The target is dephospho-CoA kinase from the Patescibacteria group.

Target sequence: MTAKNMIIGLTGKMAAGKGTVAGYLVEQGYVYHSLSDVLRGELERRGVPESIPNLIDVGNELRTIEGPGVLGKRILKMIQDADENKALADSIRHPAEIQALRHIQEFYLIGVDAPQAIRYKRMAARGRSGDEMTFDQFQENDNKQLKSDDPNSQQILDCLKQADYTIVNEGSLDELRQKIDSILKEMDRSAK

Starting nanobody, numbered sequentially along its chain: QVQLQESGGGLVQAGGSLRLSCAASERSIRLYNVGWFRQAPGREREFLAQIRGLSGSTYYAESVKDRTTISRDNAKNTVYLEMNNLNADDTGIYFCAAVEVKDDDDPGPFEYWGQGTQVTVSS

Computed backbone of the complex, before any changes:
């Protein structure tokens, strides 16, 4: 019997709780990779400070120069080079990144979502640095990440439409973990 | 809530090395980005190094990157800082700090801090 690689991809709206989903999957034995860590490495090589705007800019640049699937391709290569049986690819933001990862037979995409009001409340509670983010400012930033007319920029709504499973994270941590457990059981049935 | 306790400080001779430990309790350290900072008397707190929670990717301040290593032992729930070729400017209180990874792109500022451990470099 040939060992199979299984990759779970994560995409989702800003402040929807992807990190909590990722943490639970890591507890279940998945090896974590972040598409954003590719961008952080690029910023470091360039001597550019990390910030959300700089991560977005370098991501869009790489997609423009090397194709919209570049971050997915690089993460797939890292997973394959490490010969990982269970891997997690976090921070998927472009359909072409999904396409690159679906080259492997056992790839599943989980979309993480939550109502905008809940996501604003979560972001406002954690992201204070002396200035309070207004709902209008949050909504503007949220919209920039969800959809763009530039085919090489972030396309989170299109990624969510391609998810094999969707979690709406609006309840307790226990409810979230139960939803993840159900998805993992479904994946096991589908893999056979 | 994660709780952090630094250890391994003390008196070190110039040219020597240090190895500090940041032991975490109450929560798994792999769920947090963990950073090391230091503060000399009369100066602002200075970032030294960070290890990202789930991925384990590392980040170093340019001023120390050639002689500093941050690492993590998940089984011991501990993050380490090793620094070589110490000099008097390395004297200060060393802190570890953590922030839970709830959003890989924007984890927010470091929220949980240890009490610090004193490192004194003698000539």

All structures and binding outcomes here come from computation, not measurement.

## Variant 1

It would seem that alanine in place of Val101 and glutamate in place of Asp104, both in CDR3, leave predicted affinity far lower. Ala101 still grazes target Gly19, and Glu104 keeps the bonds to target Tyr32, Ser34, Arg40 and Ser91. Binder Leu54 loses target Gly23, but the contacts hardly explain the drop. The starting design remains the template.

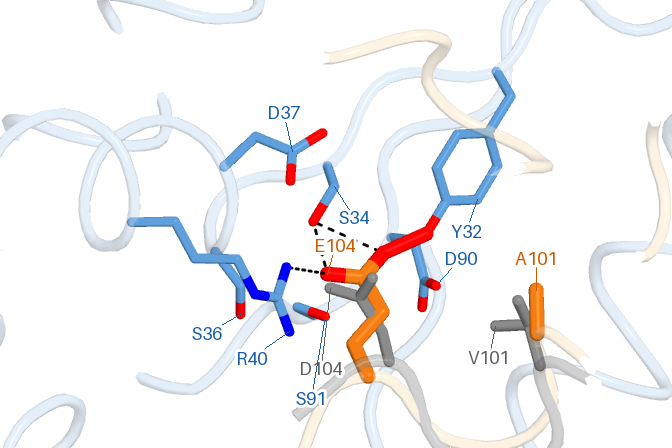
Glutamate at 104 and alanine at 101 (orange, old side chains gray), with target Tyr32, Arg40 and Ser91 (blue). In every panel, a dashed line is a polar contact in that particular model; the text goes by what most predictions agree on, which may be fewer bonds.

## Variant 2

Predicted affinity for tryptophan in place of Ser57 and asparagine in place of Pro109: improved. In CDR2, a hydrogen bond to target Asp37 gives way to packing across Asp37, Arg40 and Gly41. In CDR3, Asn109 hydrogen-bonds to the target's Arg126 backbone, as proline cannot. Either could help, and this becomes the template.

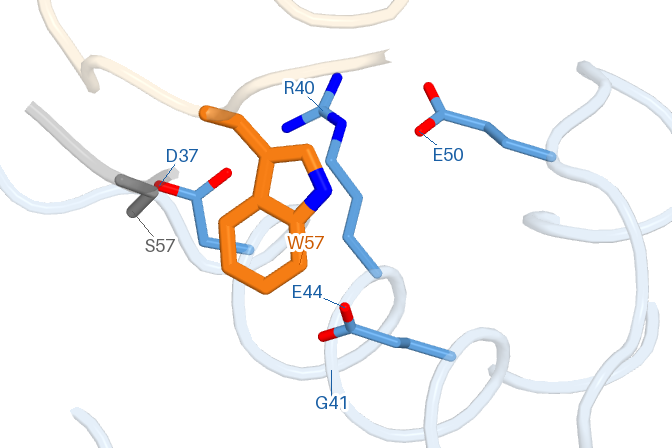
Tryptophan in place of Ser57, with target Asp37, Arg40 and Gly41.

## Variant 3

Serine in place of Leu31 and leucine in place of Asp106 are predicted to weaken binding greatly. Leu106 gains target Met14, Ala15 and Met123, but CDR1 loses Leu31's contact with target Gly23. The new hydrophobic packing apparently cannot repay what is removed.

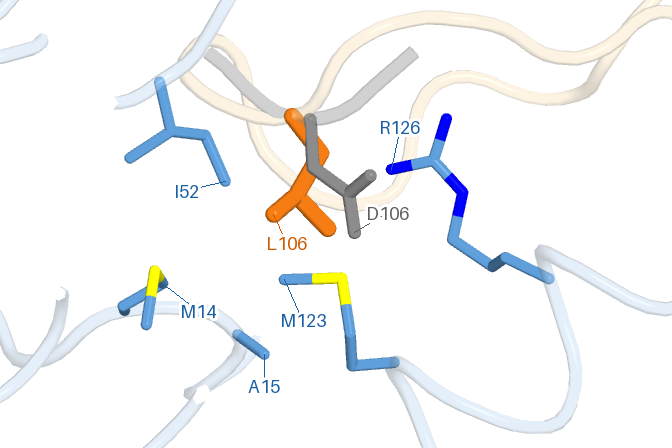
Leucine in place of Asp106, with target Met14, Ala15 and Met123.

## Variant 4

It would seem that valine in place of Ser55, phenylalanine of Asp104, glutamate of Asp105 and leucine of Phe110 leave modelled affinity far lower. No reliable pose emerges. Phenylalanine cannot reproduce Asp104's polar network, which is one plausible cause.

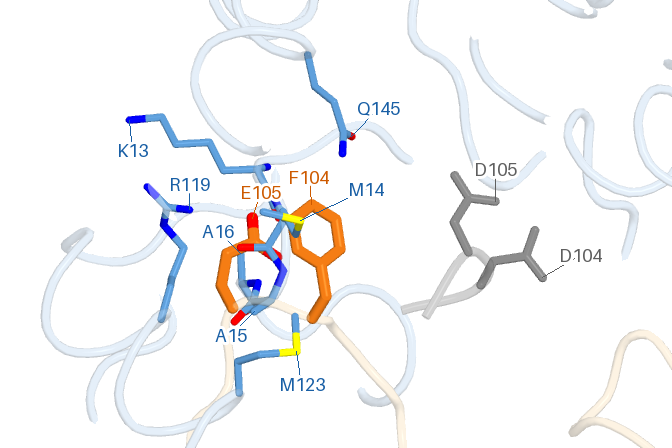
Phenylalanine at 104 and glutamate at 105, overlaid on the template's pose, with target Lys13 and Met14.

## Variant 5

Expected affinity for valine in place of Asp103 and leucine in place of Asp104: severely compromised. The binder's placement becomes uncertain. These aspartates pair with target Lys18 and Arg40 respectively, charges that hydrophobic replacements presumably leave unsatisfied.

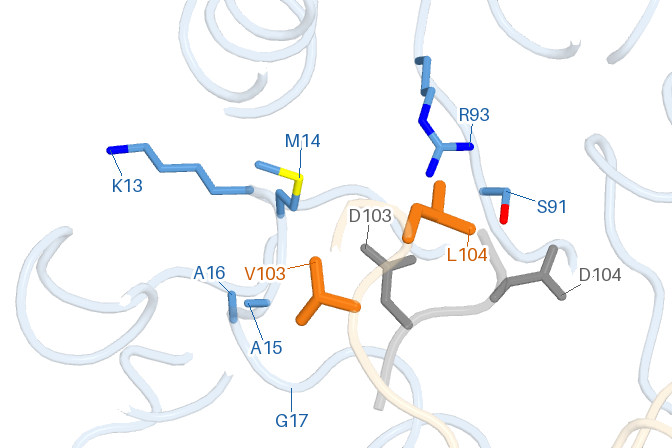
Valine at 103 and leucine at 104, overlaid on the template's pose, with target Ala15 and Ser91.

## Variant 6

Tyrosines in place of Leu54 and Lys102 sharply weaken computed binding, leaving no dependable pose. In the template, Leu54 rests on target Ala22, Gly23, Val26 and Tyr32, while Lys102 bonds backbone to backbone with target Gly19. Either ring may be too bulky.

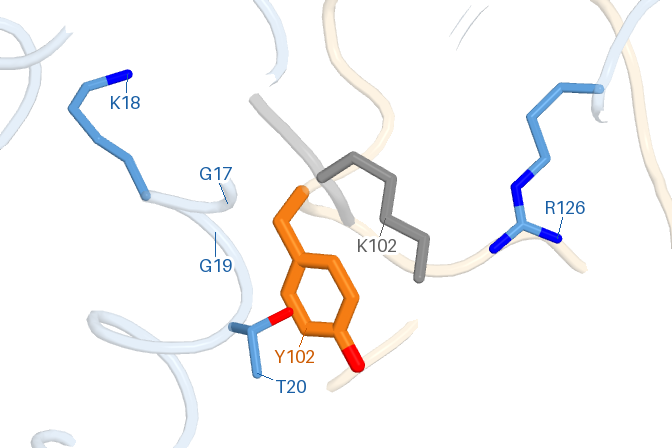
Tyrosine at 102, overlaid on the template's pose, with target Gly19 and Arg126.

## Variant 7

It would seem that tyrosines in place of Leu54 and Asn109 leave predicted affinity much lower. Tyr54 loses target Ala22, and Tyr109 forfeits the hydrogen bond to target Arg126. A new salt bridge from binder Lys65 to target Glu44 apparently cannot compensate.

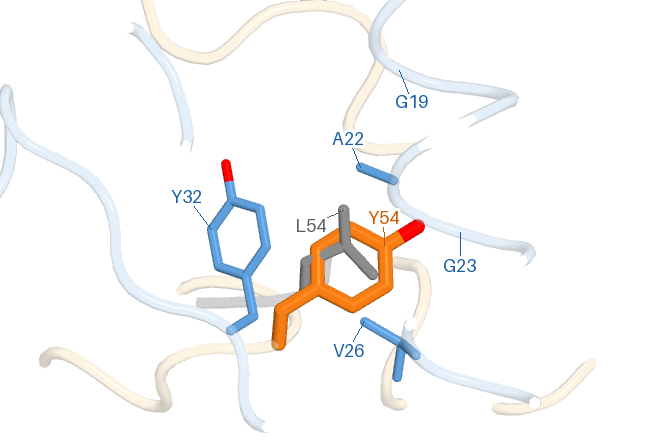
Tyrosine in place of Leu54, with target Ala22, Val26 and Tyr32.

## Variant 8

Modelled affinity for isoleucine in place of Leu54 and glycine in place of Phe110: badly compromised. Ile54 misses target Val26, and binder Asp105 loses its salt bridge to target Arg40. Phe110 has no lasting target contact, but glycine there might loosen CDR3.

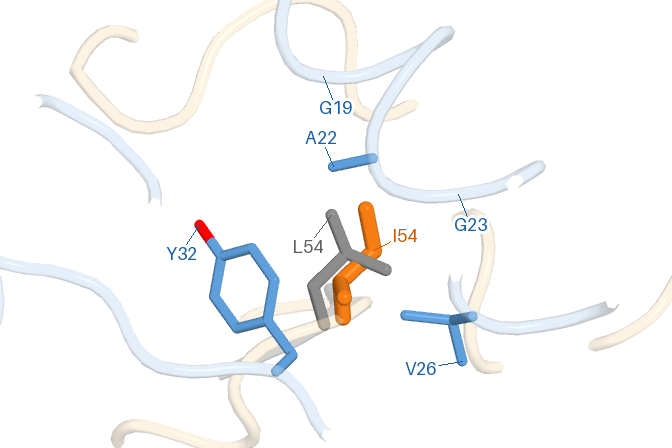
Isoleucine in place of Leu54, with target Ala22, Val26 and Tyr32.

## Variant 9

Leucine in place of Ser55 and tryptophans in place of Asp106, Phe110 and Glu111 greatly weaken predicted binding. Ser55 lies against target Tyr32, while the other three make little or no contact. Crowding is possible, but without a trustworthy pose the cause stays open.

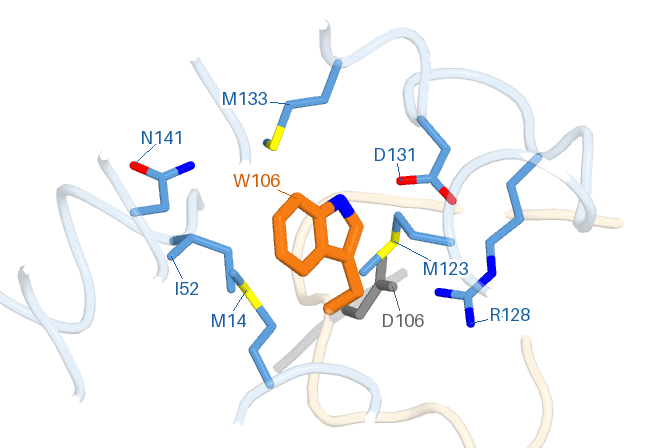
Tryptophan in place of Asp106, with target Met14, Ile52 and Met123.

## Variant 10

It would seem that leucine in place of Tyr59 and proline in place of Gly108 leave computed affinity higher. Position 59 in CDR2 trades hydrogen bonds with target Arg40 and Glu50 for packing against Glu44, which is no obvious gain. Pro108 has no stable target contact but may stiffen CDR3. This becomes the template.

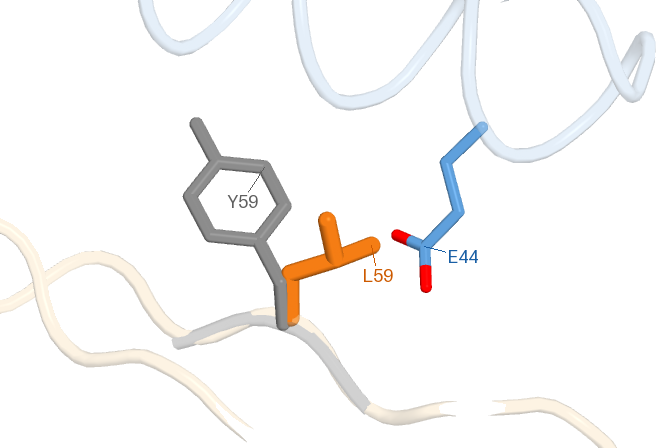
Leucine at 59 with target Glu44, the old binder overlaid on the new pose.

## Variant 11

Predicted affinity for isoleucine in place of Ser55 and arginine in place of Asp105: severely compromised. The pose is unresolved. Isoleucine cannot keep serine's hydrogen bond to target Asp37, and arginine probably repels target Arg93, the salt-bridge partner of Asp105.

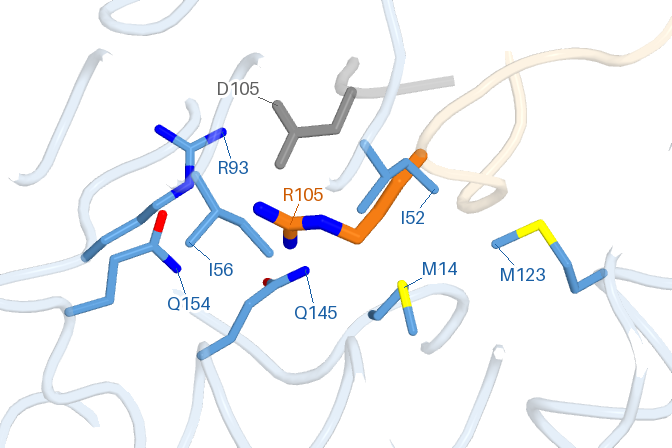
Arginine at 105, overlaid on the template's pose, with target Ile52 and Arg93.

## Variant 12

Arginine in place of Asp106 and serine in place of Asn109 weaken modelled binding. In this template Asp106 pairs with target Arg126, so arginine brings like charges together. That plausibly outweighs Ser109's new hydrogen bond to target Arg128.

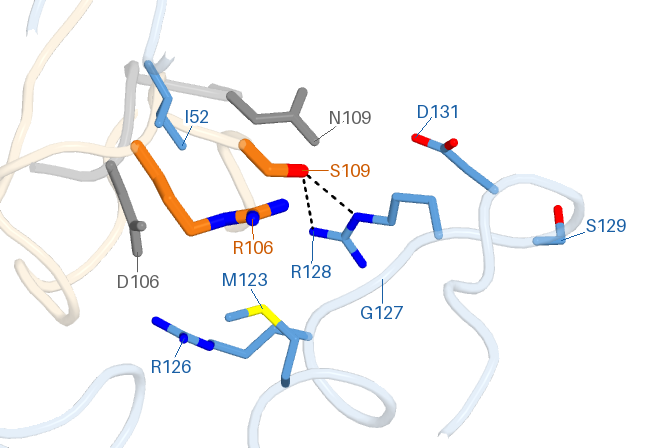
Arginine at 106 and serine at 109, with target Arg126 and Arg128.

## Variant 13

It would seem that glutamine in place of Leu59, tyrosine of Lys102, asparagine of Asp103 and serine of Asp104 leave expected affinity far lower. The binder sits differently, with Tyr102 against the target's Val26 and Tyr32 patch. Losing the salt bridges to target Lys18 and Arg40 likely contributes.

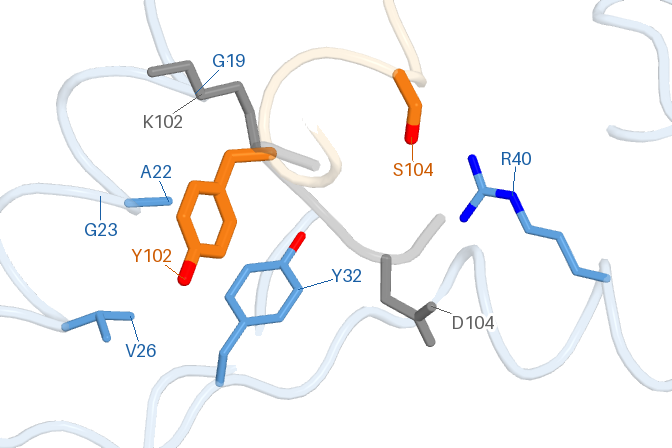
Tyrosine at 102 and serine at 104 with target Tyr32 and Arg40, the old binder overlaid on the new pose.

## Variant 14

Computed affinity for threonine in place of Val34, lysine of Glu100, isoleucine of Val101 and glutamate of Lys102: improved. Lys100 gains a backbone hydrogen bond to target Arg128. Thr34 stays off the interface, and Ile101 still grazes target Gly19. Glu102 keeps lysine's contacts with target Gly19 and Arg126, and its charge may suit that arginine better. All four mutations enter the template.

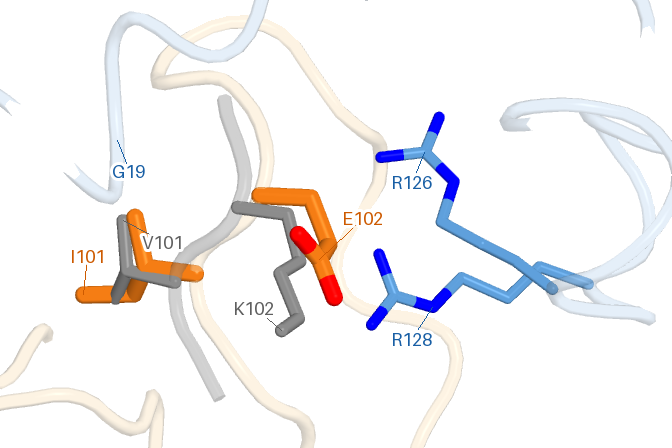
Glutamate at 102 and isoleucine at 101, with target Gly19, Arg126 and Arg128.

## Variant 15

Arginine in place of Ser55 and proline in place of Asp103 greatly weaken predicted binding, and no convincing pose remains. Proline cannot reproduce aspartate's bonds to target Lys18 and the Ala15 backbone, while arginine may crowd target Tyr32.

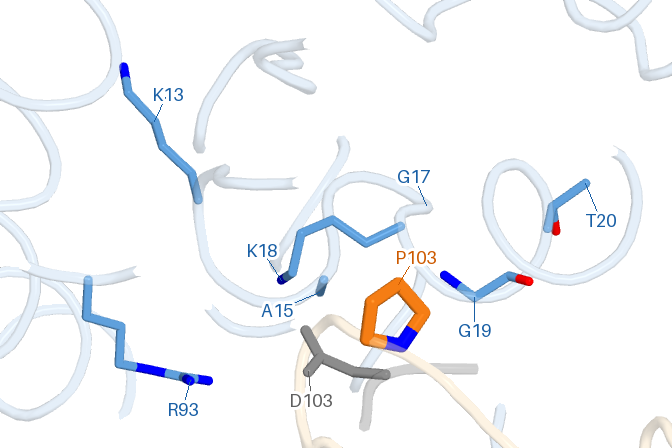
Proline at 103, overlaid on the template's pose, with target Ala15 and Lys18.

## Variant 16

It would seem that serine in place of Trp57 and aspartate in place of Glu111 leave modelled affinity lower. Ser57 recovers its hydrogen bond to target Asp37, and Asp111 gains a salt bridge with target Arg128. Tryptophan's broad packing on target Asp37 and Arg40 may be worth more.

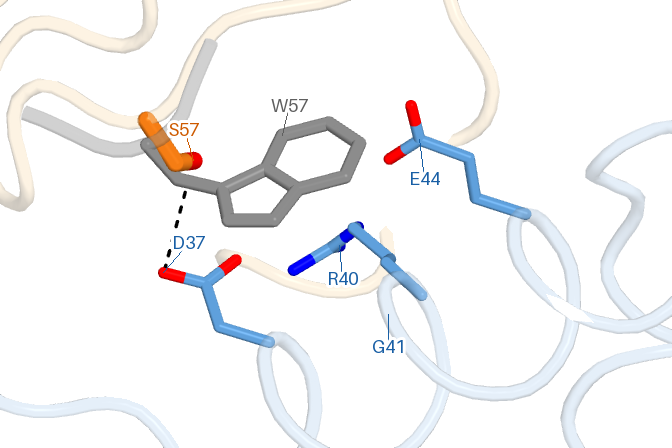
Serine in place of Trp57, with target Asp37 and Arg40.

## Variant 17

Predicted affinity for proline in place of Leu54 and glutamate in place of Asp105: badly compromised. Pro54 still touches target Val26 and Tyr32, and Glu105 still bonds to target Ser36 and Arg93, though it loses target Leu55. The contacts explain little, and loop strain is only a possibility.

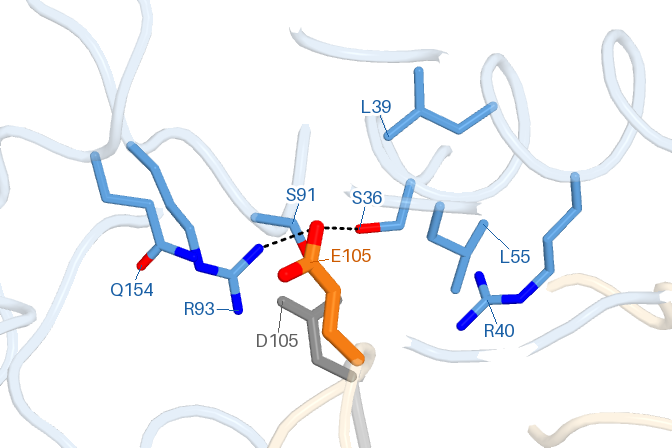
Glutamate in place of Asp105, with target Ser36, Leu55 and Arg93.

## What the target wants

Variant 14 is the best design, with far better predicted binding than the start, and it also carries the mutations of variants 2 and 10.

Final sequence: QVQLQESGGGLVQAGGSLRLSCAASERSIRLYNTGWFRQAPGREREFLAQIRGLSGWTLYAESVKDRTTISRDNAKNTVYLEMNNLNADDTGIYFCAAVKIEDDDDPPNFEYWGQGTQVTVSS

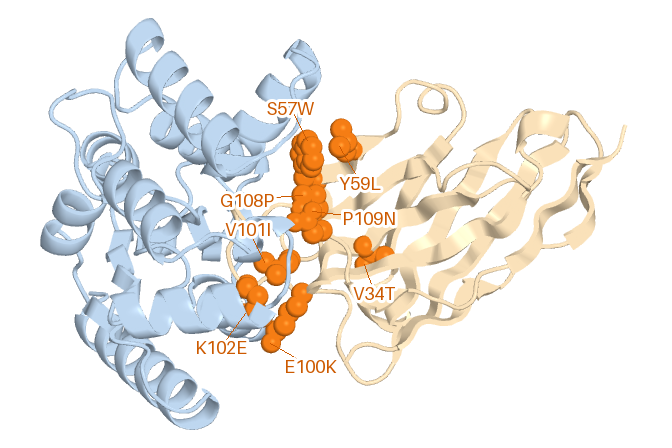
The final complex, with the target pale blue, the binder pale orange and mutated side chains as orange spheres.

The predictions favor an acidic CDR3. Binder Asp103, Asp104, Asp105 and Asp106 pair with target Lys18, Arg40, Arg93 and Arg126 respectively, and Asp104 also hydrogen-bonds to target Tyr32, Ser34 and Ser91. In CDR2 they favor leucine at 54 against target Val26 and Tyr32, a small polar serine at 55 beside target Asp37, and a broad tryptophan at 57 over target Asp37 and Arg40. Binder Leu59, Lys100, Glu102, Pro108 and Asn109 also accompany gains, though no variant isolates a single mutation.

They disfavor replacing those aspartates, even with glutamate at 104 or 105, as well as reshaping Leu54 or enlarging Ser55. At this largely charged site, extra hydrophobic contact appears to be a poor exchange for well-placed acidic side chains.